A nanobody against the DUF6881 domain-containing protein of Zooshikella ganghwensis

The site on this target poses a mixed chemical problem. At its centre is a greasy pocket lined by aliphatic and aromatic side chains. Around the pocket lie proline-rich loops, exposed aromatic rings and several charged residues. A binder has to fill the pocket with something nonpolar while satisfying the polar and charged groups at the rim. The binder here is a nanobody, a single antibody domain that reaches its target mainly through three loops, CDR1, CDR2 and CDR3. Every structure and every verdict on binding below is computed; nothing has been measured at the bench.

Target sequence: MNYIKARWLHSDKDYPYLIYSEFSEDRYETRKVEVFYNNEYGFASEYKHTAKTRLGLAPIPSIQELQSNPEFEVGILTKEQFENIWITAINQ
Starting nanobody sequence: QVQLVESGGGLVQPGGSLRLSCAASRSLSSIYLVGWYRQAPGKERESVASHTSSGRINYADSVKGRFTISRDNAKNTVYLQMNSLKPEDTAVYYCTTILIFMSDESWGQGTQVTVSS

Predicted starting complex, target first:
């Protein structure tokens, strides 16, 4: 499993500005936490999701591709760091 | 949501050419995949061409060698150049996008292409 945090640099309030993603070796998401403009949390997994959050349709691009993209600031997370955010999102 | 506006459709004779355009309301840098689909009357919608952010391009076998997908990032516009058109290319053509990380596929309203003598 791989874990990333992406800050999405945009002004569209209908999209999240922070995305925390867990994805497998095939690069498809298995869990996700999104933070929206109003600081509302959304989450998604294979079995459960909030109203506005779903697992992405596309494989996650390579870290190098994401880091070269001017719309994203991307960092690698540990499993523990992701779990802390996941627990926060599901307990809101 | 990404807004997509297609243009460039019309009536053309067999063997002719058309260039479809798709203007996007968002920078193409956040888009993972851009694509063209088409739907003929009474048929299922089918993929025609796609272009990923990594540069991978795919074509349906029925259009390979005749159609070319391209993008102009400065204009936030995707193109489909259609050459050697045949009556079976008659359809409504849709531009589509998938954003990086996102779950929804955005679609335009479509543009009609009619190939008839």
């Amino acid at each position: 499993m791989n874990y990333i945090k992406a800050r999405w640099l945009h002004s569209d309030k209908d999209y999240p500005y922070l995305i925390y993603s867990e994805f497998s070796e095939d690069r498809y998401e298995t869990r996700k936490v999104e933070v929206f403009y109003n600081n509302e949390y959304g989450f998604a997994s294979e079995y459960k999701h909030t109203a506005k959050t779903r697992l992405g349709l596309a494989p996650i691009p390579s870290i190098q591709e994401l880091q070269s993209n001017p719309e994203f600031e991307v960092g690698i997370l540990t499993k523990e760091q992701f779990e802390n955010i996941w627990i926060t999102a599901i307990n809101q | 949501q990404v807004q997509l506006v297609e243009s460039g459709g019309g009536l053309v004779q067999p063997g002719g050419s058309l260039r479809l355009s798709c203007a996007a309301s968002r920078s193409l840098s956040s888009i993972y995949l851009v694509g063209w689909y088409r739907q003929a009357p009474g048929k299922e919608r089918e993929s025609v061409a796609s272009h990923t952010s990594s540069g991978r391009i795919n074509y349906a076998d029925s259009v390979k060698g005749r159609f070319t997908i391209s993008r102009d990032n400065a204009k936030n516009t995707v193109y489909l150049q259609m050459n050697s058109l045949k009556p079976e290319d008659t359809a409504v053509y849709y531009c589509t996008t998938i954003l990086i990380f996102m779950s929804d596929e955005s679609w335009g309203q479509g543009t009609q292409v009619t190939v008839s003598s």

Both chains are numbered sequentially, so the nanobody numbers follow no antibody scheme. In the starting model, CDR3 supplies the core. Binder Phe101 fills the pocket formed by target Ile4, Ala6, Ile19, Ile60, Leu66 and Phe72, with Ile100 beside it on Pro61 and Phe72, and Met102 on Trp8, Tyr15 and Pro16. In CDR1, binder Arg26 forms a salt bridge with target Asp12, while Ser27, Ser29 and Ser30 hydrogen-bond to target Glu71. In CDR2, binder Ser53 hydrogen-bonds to target Glu65. Each trial below alters the best design so far and is compared with it.

1. Is predicted binding to the target preserved, improved, or reduced following Ser30Thr in CDR1?
Prediction: Preserved, or very nearly; the replacement is not carried forward. Binder Ser30 touches target Trp8 and hydrogen-bonds to Glu71. Thr30 gives up both the Trp8 contact and the hydrogen bond, and rests against Glu71 and Phe72 instead. The likely reading is that one modest set of contacts replaces another, since the two side chains differ by a single methyl group.

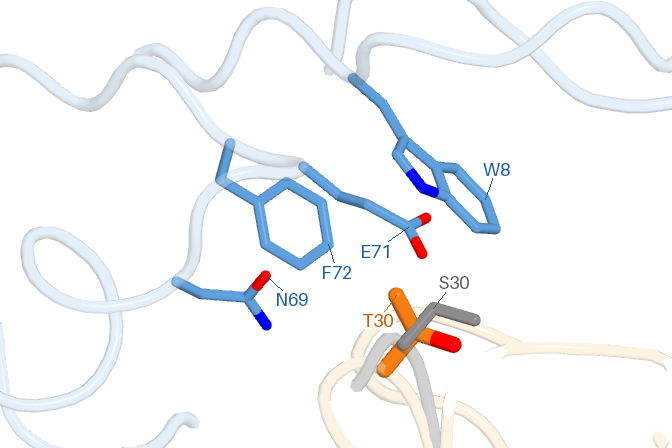
Close-up of Ser30Thr, with the old side chain in gray, the new one in orange and target residues Trp8, Asn69, Glu71 and Phe72 in blue. In every panel, a dashed line is a polar contact in that particular model; a bond that most other predictions lack is treated as absent in the text.

2. If we make Arg26Gly/Ser30Trp/Ile100Tyr, do we lose predicted affinity?
Prediction: Yes, affinity falls, and the best design so far stands. Trp30 gains ground, reaching target Trp8, His10, Asp12 and Tyr15 while keeping a hydrogen bond to Glu71, and Tyr100 adds Leu66 to its contacts with Pro61 and Phe72. But Gly26 has no side chain, so the salt bridge to Asp12 and the packing on Tyr15 disappear; Ser27 also loses its hydrogen bond to Glu71. Losing the charge pair is a plausible cause, though the three replacements are not separated.

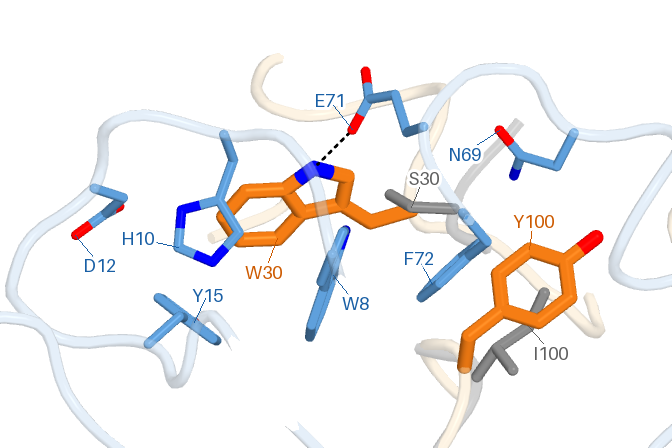
Close-up of Ile100Tyr and Ser30Trp, with target residues Trp8, His10, Asp12, Tyr15, Asn69, Glu71 and Phe72.

3. What is the expected affinity change for the Ser54Gly/Asp104Glu variant?
Prediction: An increase, so both replacements are carried forward. In CDR2, binder Ser54 makes only marginal contact with target Glu65, whereas the backbone of Gly54 hydrogen-bonds to it. In CDR3, residue 104 sits at the edge of target Leu57 before and after, with little contact either way. The new hydrogen bond may account for the gain, but the pair was tried together and neither can be credited alone.

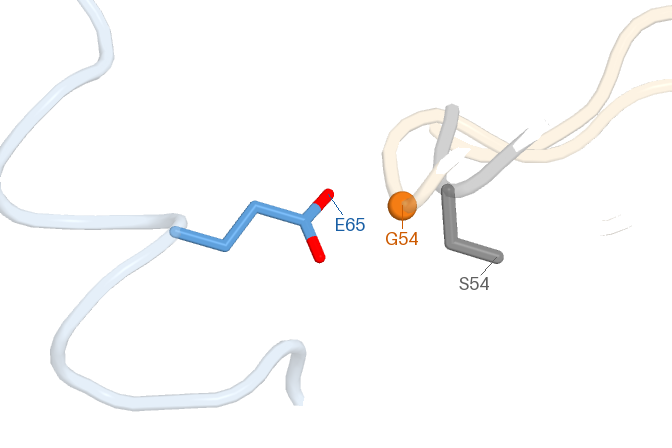
Close-up of Ser54Gly, with target residue Glu65.

4. Please excuse the basic question, but what does Ile100Phe do to predicted affinity for the target?
Prediction: Reduces it, so Ile100 stays. This is a single replacement in CDR3, next to the central phenylalanine. Ile100 packs on target Pro61 and Phe72; Phe100 keeps Pro61 but loses Phe72. Binder Tyr32 also loses its contact with Pro61, and Gly54 its hydrogen bond to Glu65. The ring is probably too bulky for a space that suits a branched aliphatic chain.

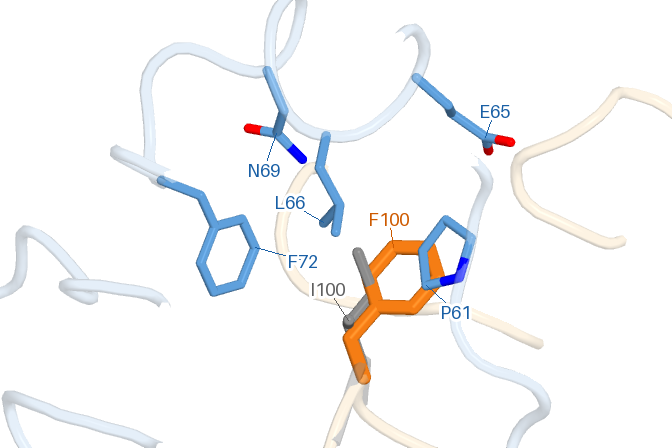
Close-up of Ile100Phe, with target residues Pro61, Glu65, Leu66, Asn69 and Phe72.

5. Is the Ser103Arg variant predicted to strengthen or weaken binding to the target?
Prediction: Predicted to strengthen it, and Arg103 is carried forward. Position 103, in CDR3, packs on target Arg54 both before and after. Two arginines side by side would normally repel, so this contact does not explain the gain. Elsewhere, binder Ile98 picks up a nonpolar contact with target Leu57, which may help, while Ser29 loses a hydrogen bond to Glu71.

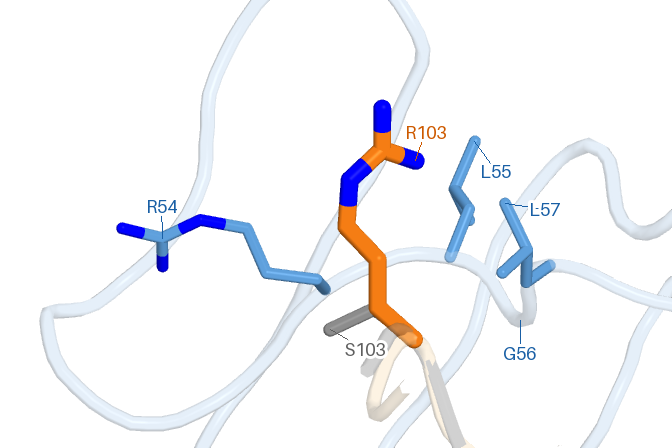
Close-up of Ser103Arg, with target residues Arg54, Leu55, Gly56 and Leu57.

6. Is predicted binding to the target preserved, improved, or reduced following Ser53Thr/Phe101Pro?
Prediction: Reduced, by a large margin; neither replacement is kept. Before the change, Ser53 hydrogen-bonds to target Glu65, and Phe101 fills the pocket while its backbone hydrogen-bonds to Lys32. With the variant, the model no longer settles on a trustworthy placement, so there are no new contacts to read. Proline is smaller, rigid and without an aromatic ring, so it is probably a poor substitute in the pocket, although Ser53Thr is not ruled out as a contributor.

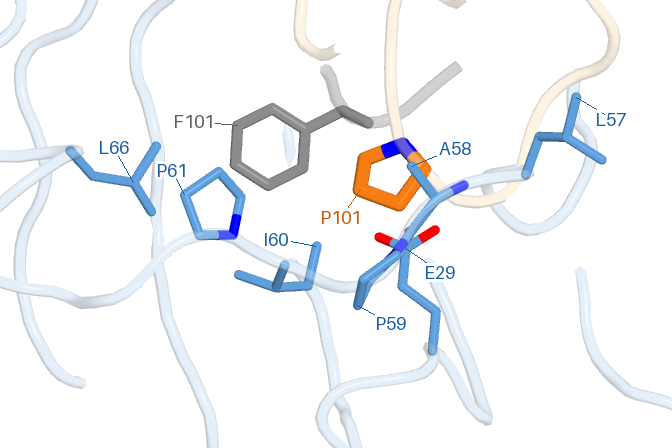
Close-up of Phe101Pro, with the variant laid onto the earlier design's pose and target residues Glu29, Leu57, Ala58, Pro59, Ile60, Pro61 and Leu66.

7. If we make Met102Leu, do we lose predicted affinity?
Prediction: Yes, affinity falls, and Met102 stays. The backbone hydrogen bond between this CDR3 residue and target Leu57 survives, as does the packing on Trp8. What changes is the neighbour: Met102 also touches Pro16, while Leu102 touches Tyr15. Perhaps the longer, more flexible methionine fits this surface better, but the contacts alone barely distinguish the two.

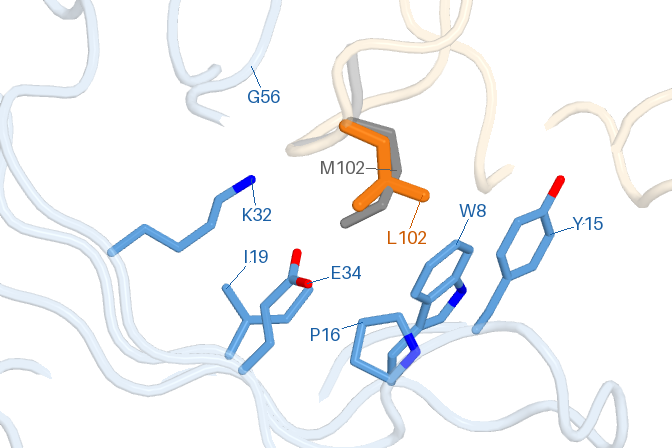
Close-up of Met102Leu, with target residues Trp8, Tyr15, Pro16, Ile19, Lys32, Glu34 and Gly56.

8. What is the expected affinity change for the Ile98Ser/Arg103Phe/Glu104Val variant?
Prediction: A decrease, and a large one; nothing is carried forward. In the best design so far, Ile98 packs on target Leu57, Arg103 on Arg54, and Glu104 both packs on and hydrogen-bonds to Tyr15. The variant gives no reliable placement for any of the three new side chains. One likely cost is that valine cannot replace glutamate's side-chain hydrogen bond, but three replacements at once leave the blame shared.

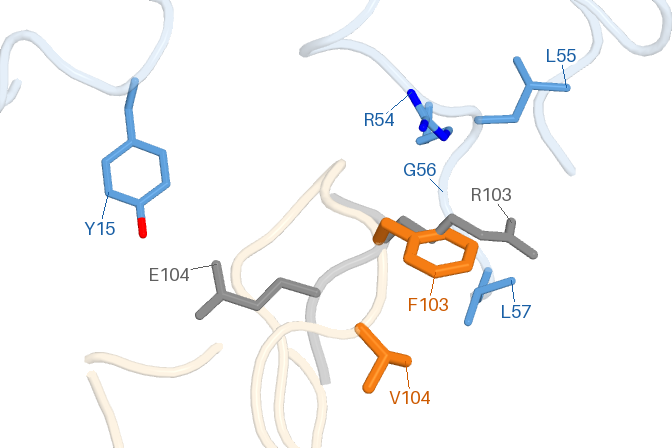
Close-up of Arg103Phe and Glu104Val, with target residues Tyr15, Arg54, Leu55, Gly56 and Leu57.

9. Please excuse the basic question, but what does Arg103Ile do to predicted affinity for the target?
Prediction: Reduces it, severely, so Arg103 remains. Arg103 packs on target Arg54; with Ile103, the model finds no dependable arrangement at all. Because this replacement is made alone, the predicted loss belongs to it. A bulky nonpolar side chain next to a charged arginine is probably unwelcome here.

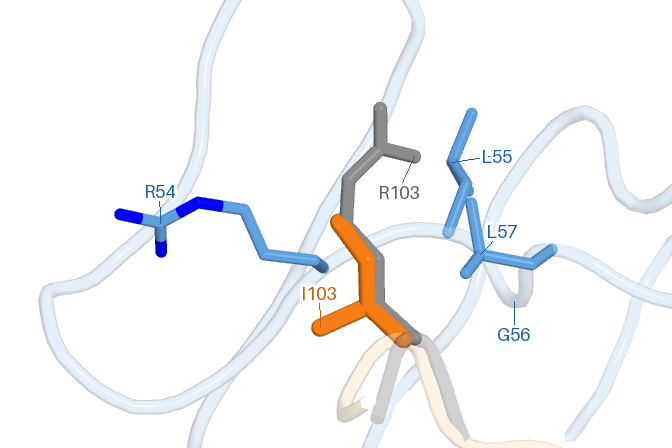
Close-up of Arg103Ile, with target residues Arg54, Leu55, Gly56 and Leu57.

10. Is the Ser30Leu/Ile98Tyr variant predicted to strengthen or weaken binding to the target?
Prediction: Predicted to weaken it, by a wide margin; both positions revert. The new side chains do find partners. Leu30 trades target Trp8 for Asn69 and Pro70, and its backbone hydrogen-bonds to Glu71. Tyr98 packs on Leu57 and Ala58 and hydrogen-bonds to their backbone. Yet backbone hydrogen bonds from binder Gln1 to Tyr15 and from Ser29 to Asn69 are lost, as is Tyr32's contact with Ala58. Perhaps the larger side chains disturb their neighbours, a cost that local contacts do not offset.

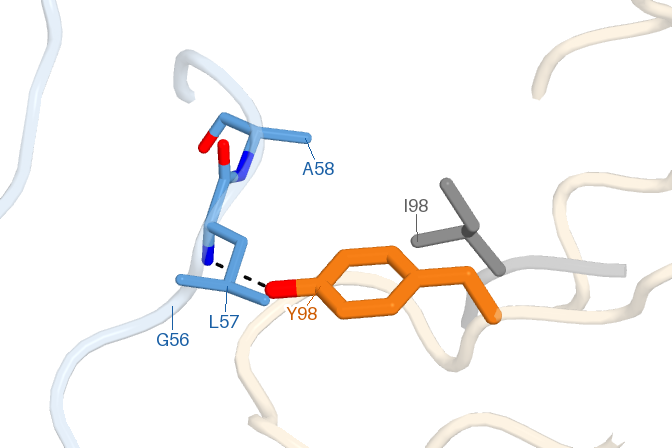
Close-up of Ile98Tyr, with target residues Gly56, Leu57 and Ala58.

11. Is predicted binding to the target preserved, improved, or reduced following Ser29Phe?
Prediction: Improved, and Phe29 is carried forward. In CDR1, the backbone of residue 29 hydrogen-bonds to target Asn69 before and after. Ser29 otherwise packs only on Glu71, whereas Phe29 covers Asn69, Pro70 and Glu71. The larger nonpolar ring probably gains by covering the proline, and since the replacement is made alone, the predicted benefit is its own.

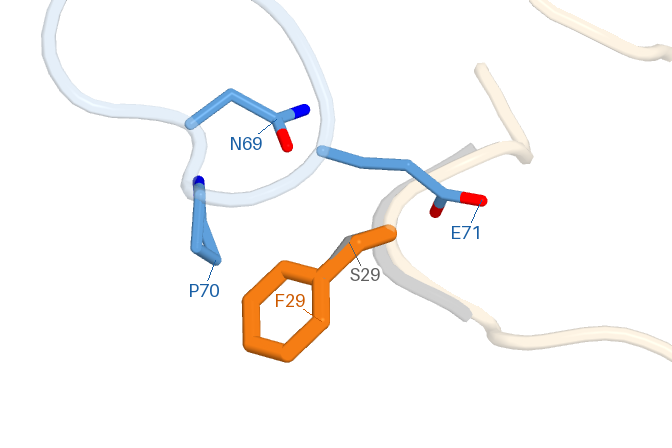
Close-up of Ser29Phe, with target residues Asn69, Pro70 and Glu71.

12. If we make Val34Phe/Ile100Leu/Arg103Ala, do we lose predicted affinity?
Prediction: No, we gain it, and all three replacements are carried forward. Residue 34, in CDR1, has no steady contact with the target in either form. Leu100 packs on target Pro61 and Phe72 just as Ile100 does, and Ala103 still touches Arg54. The contacts therefore do not explain the gain, and no single replacement can claim it.

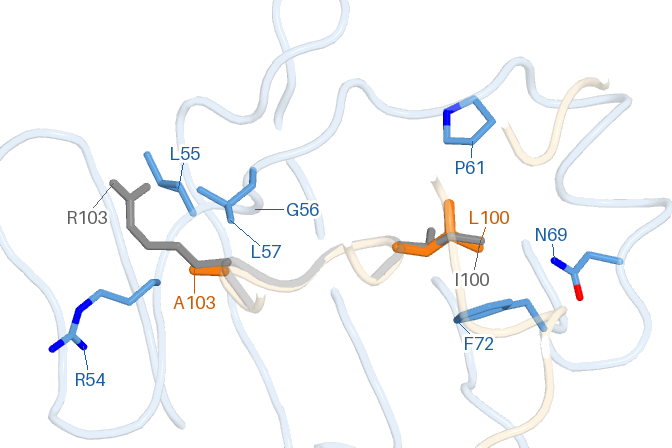
Close-up of Ile100Leu and Arg103Ala, with target residues Arg54, Leu55, Gly56, Leu57, Pro61, Asn69 and Phe72.

13. What is the expected affinity change for the Phe29Arg/Phe101Tyr variant?
Prediction: A decrease, again large, so both phenylalanines stay. Arg29 keeps the backbone hydrogen bond to target Asn69 and the contact with Pro70, but exchanges packing on Asn69 for Glu71. In the pocket, Tyr101 loses Ile4 and Leu66, though its backbone still hydrogen-bonds to Lys32. Ser30 also loses its hydrogen bonds to Trp8 and Glu71. Tyrosine's added hydroxyl is probably a poor match for so nonpolar a pocket, but Phe29Arg may share the blame.

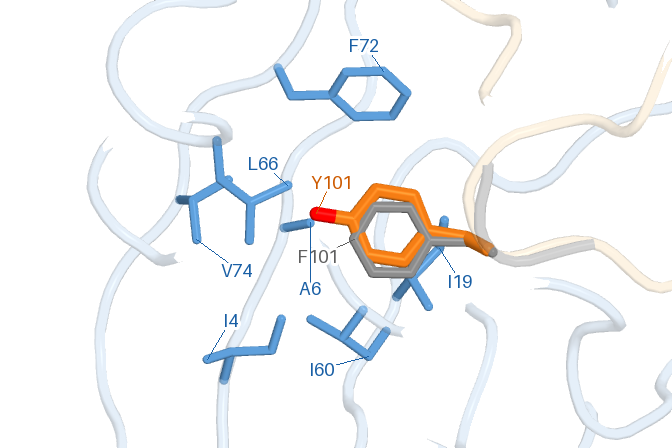
Close-up of Phe101Tyr, with target residues Ile4, Ala6, Ile19, Ile60, Leu66, Phe72 and Val74.

14. Please excuse the basic question, but what does Leu100Phe/Met102Tyr do to predicted affinity for the target?
Prediction: Reduces it, by a large amount; neither replacement is kept. Phe100 holds target Pro61 but loses Phe72, as it does in trial 4. Tyr102 keeps its backbone hydrogen bond with Leu57 but swaps Trp8 and Pro16 for Tyr15, and Glu104 loses both its hydrogen bond to Tyr15 and its packing there. Two bulky rings probably crowd this stretch of CDR3, though their shares cannot be separated.

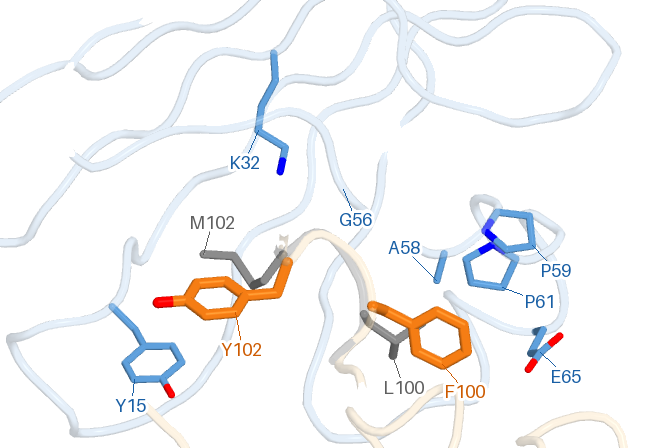
Close-up of Met102Tyr and Leu100Phe, with target residues Tyr15, Lys32, Gly56, Ala58, Pro59, Pro61 and Glu65.

15. Is the Glu105Val variant predicted to strengthen or weaken binding to the target?
Prediction: Neither; predicted binding stays about the same, and Glu105 is retained. At this position in CDR3, glutamate and valine alike only graze target Leu57, while neighbouring Ala103 gains a contact with that leucine. The side chain probably matters little because it does so little at the interface in either form.

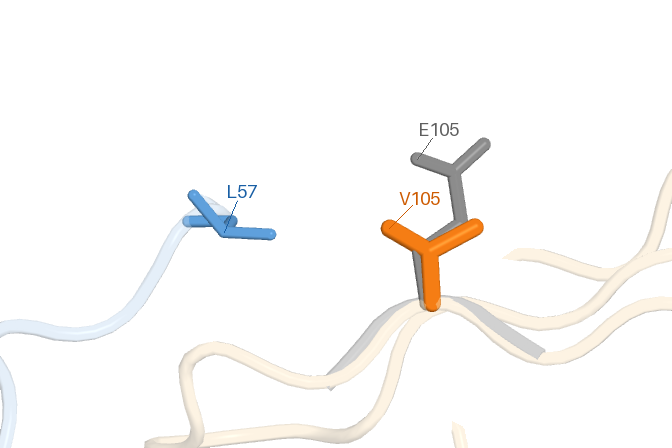
Close-up of Glu105Val, with target residue Leu57.

16. Is predicted binding to the target preserved, improved, or reduced following Leu99Phe/Glu104Arg?
Prediction: Reduced, and heavily, so both positions revert. Phe99 packs on target Tyr15 just as Leu99 does. Glu104 hydrogen-bonds to Tyr15 and packs on it, whereas Arg104 makes only slight contact with Tyr15 and Leu57. Ser30 also loses its hydrogen bonds to Trp8 and Glu71. Reversing the charge at 104 is a plausible cause, but Leu99Phe is not cleared.

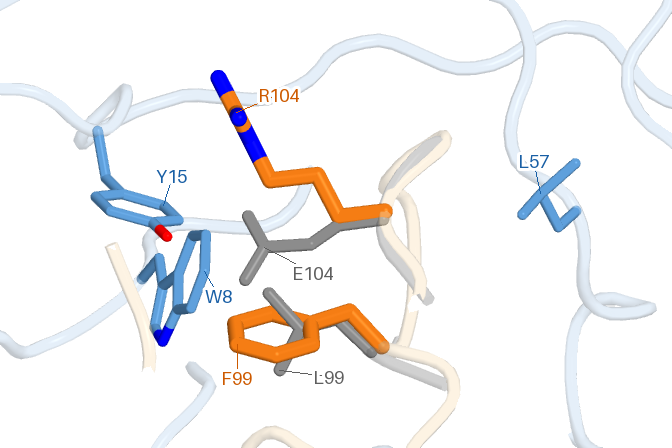
Close-up of Leu99Phe and Glu104Arg, with target residues Trp8, Tyr15 and Leu57.

17. If we make Tyr32Leu/Gly54Ser/Glu104Thr, do we lose predicted affinity?
Prediction: Yes, affinity falls far, and none of the three is kept. Leu32 holds target Ala58 but exchanges Pro59 for Pro61. Ser54 keeps the backbone hydrogen bond to Glu65. Thr104 loses Tyr15 altogether and only brushes Leu57, while Phe29 loses Asn69 and Ser30 its hydrogen bonds to Trp8 and Glu71. Threonine is probably too short to do glutamate's work at Tyr15, though the trial does not isolate it.

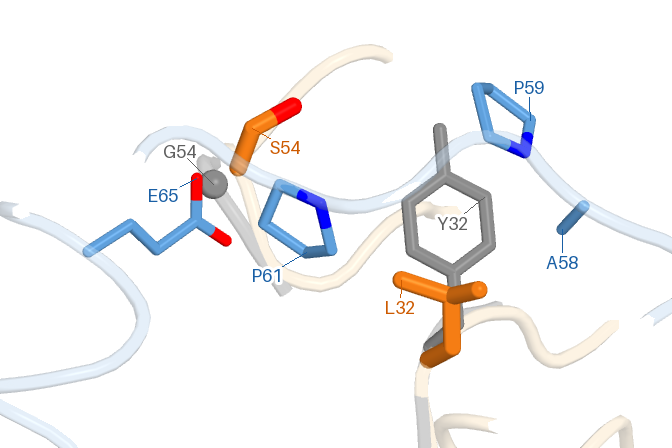
Close-up of Tyr32Leu and Gly54Ser, with target residues Ala58, Pro59, Pro61 and Glu65.

The overall best is the design reached in trial 12. It differs from the start by Ser29Phe, Val34Phe, Ser54Gly, Ile100Leu, Ser103Ala and Asp104Glu, and its predicted binding is far stronger than the starting design's.

Final nanobody sequence: QVQLVESGGGLVQPGGSLRLSCAASRSLFSIYLFGWYRQAPGKERESVASHTSGGRINYADSVKGRFTISRDNAKNTVYLQMNSLKPEDTAVYYCTTILLFMAEESWGQGTQVTVSS

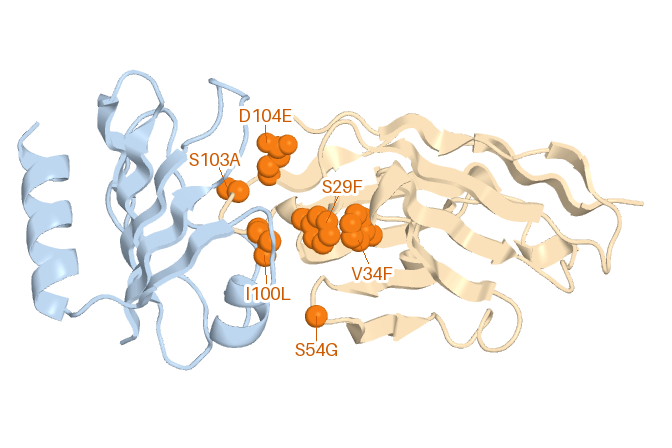
The whole final complex, with the target in pale blue, the binder in pale orange and the side chains that differ from the start as orange spheres.

What does this target want from a binder? The predictions favor a nonpolar CDR3 core anchored by Phe101 in the pocket; proline and tyrosine there both accompany large losses, though each came with another replacement. Beside it, position 100 favors isoleucine or leucine over phenylalanine, and position 102 favors methionine over leucine. At the rim, Phe29 is favored against Asn69 and Pro70, and Glu104 against Tyr15; every variant that removes Glu104 does much worse, always in company. Keeping Arg26 opposite Asp12 looks prudent, on the evidence of one combined trial. Position 30 accepts serine or threonine, while its larger replacements appear only in weaker combinations. Position 103 tolerates serine, arginine or alanine, but isoleucine is best avoided. Gly54 belongs to an improved pair, yet its separate value is unknown, and position 105 seems free to vary between glutamate and valine. The broader lesson is that added contacts do not guarantee stronger predicted binding: trials 2 and 10 both gain some and still fall behind.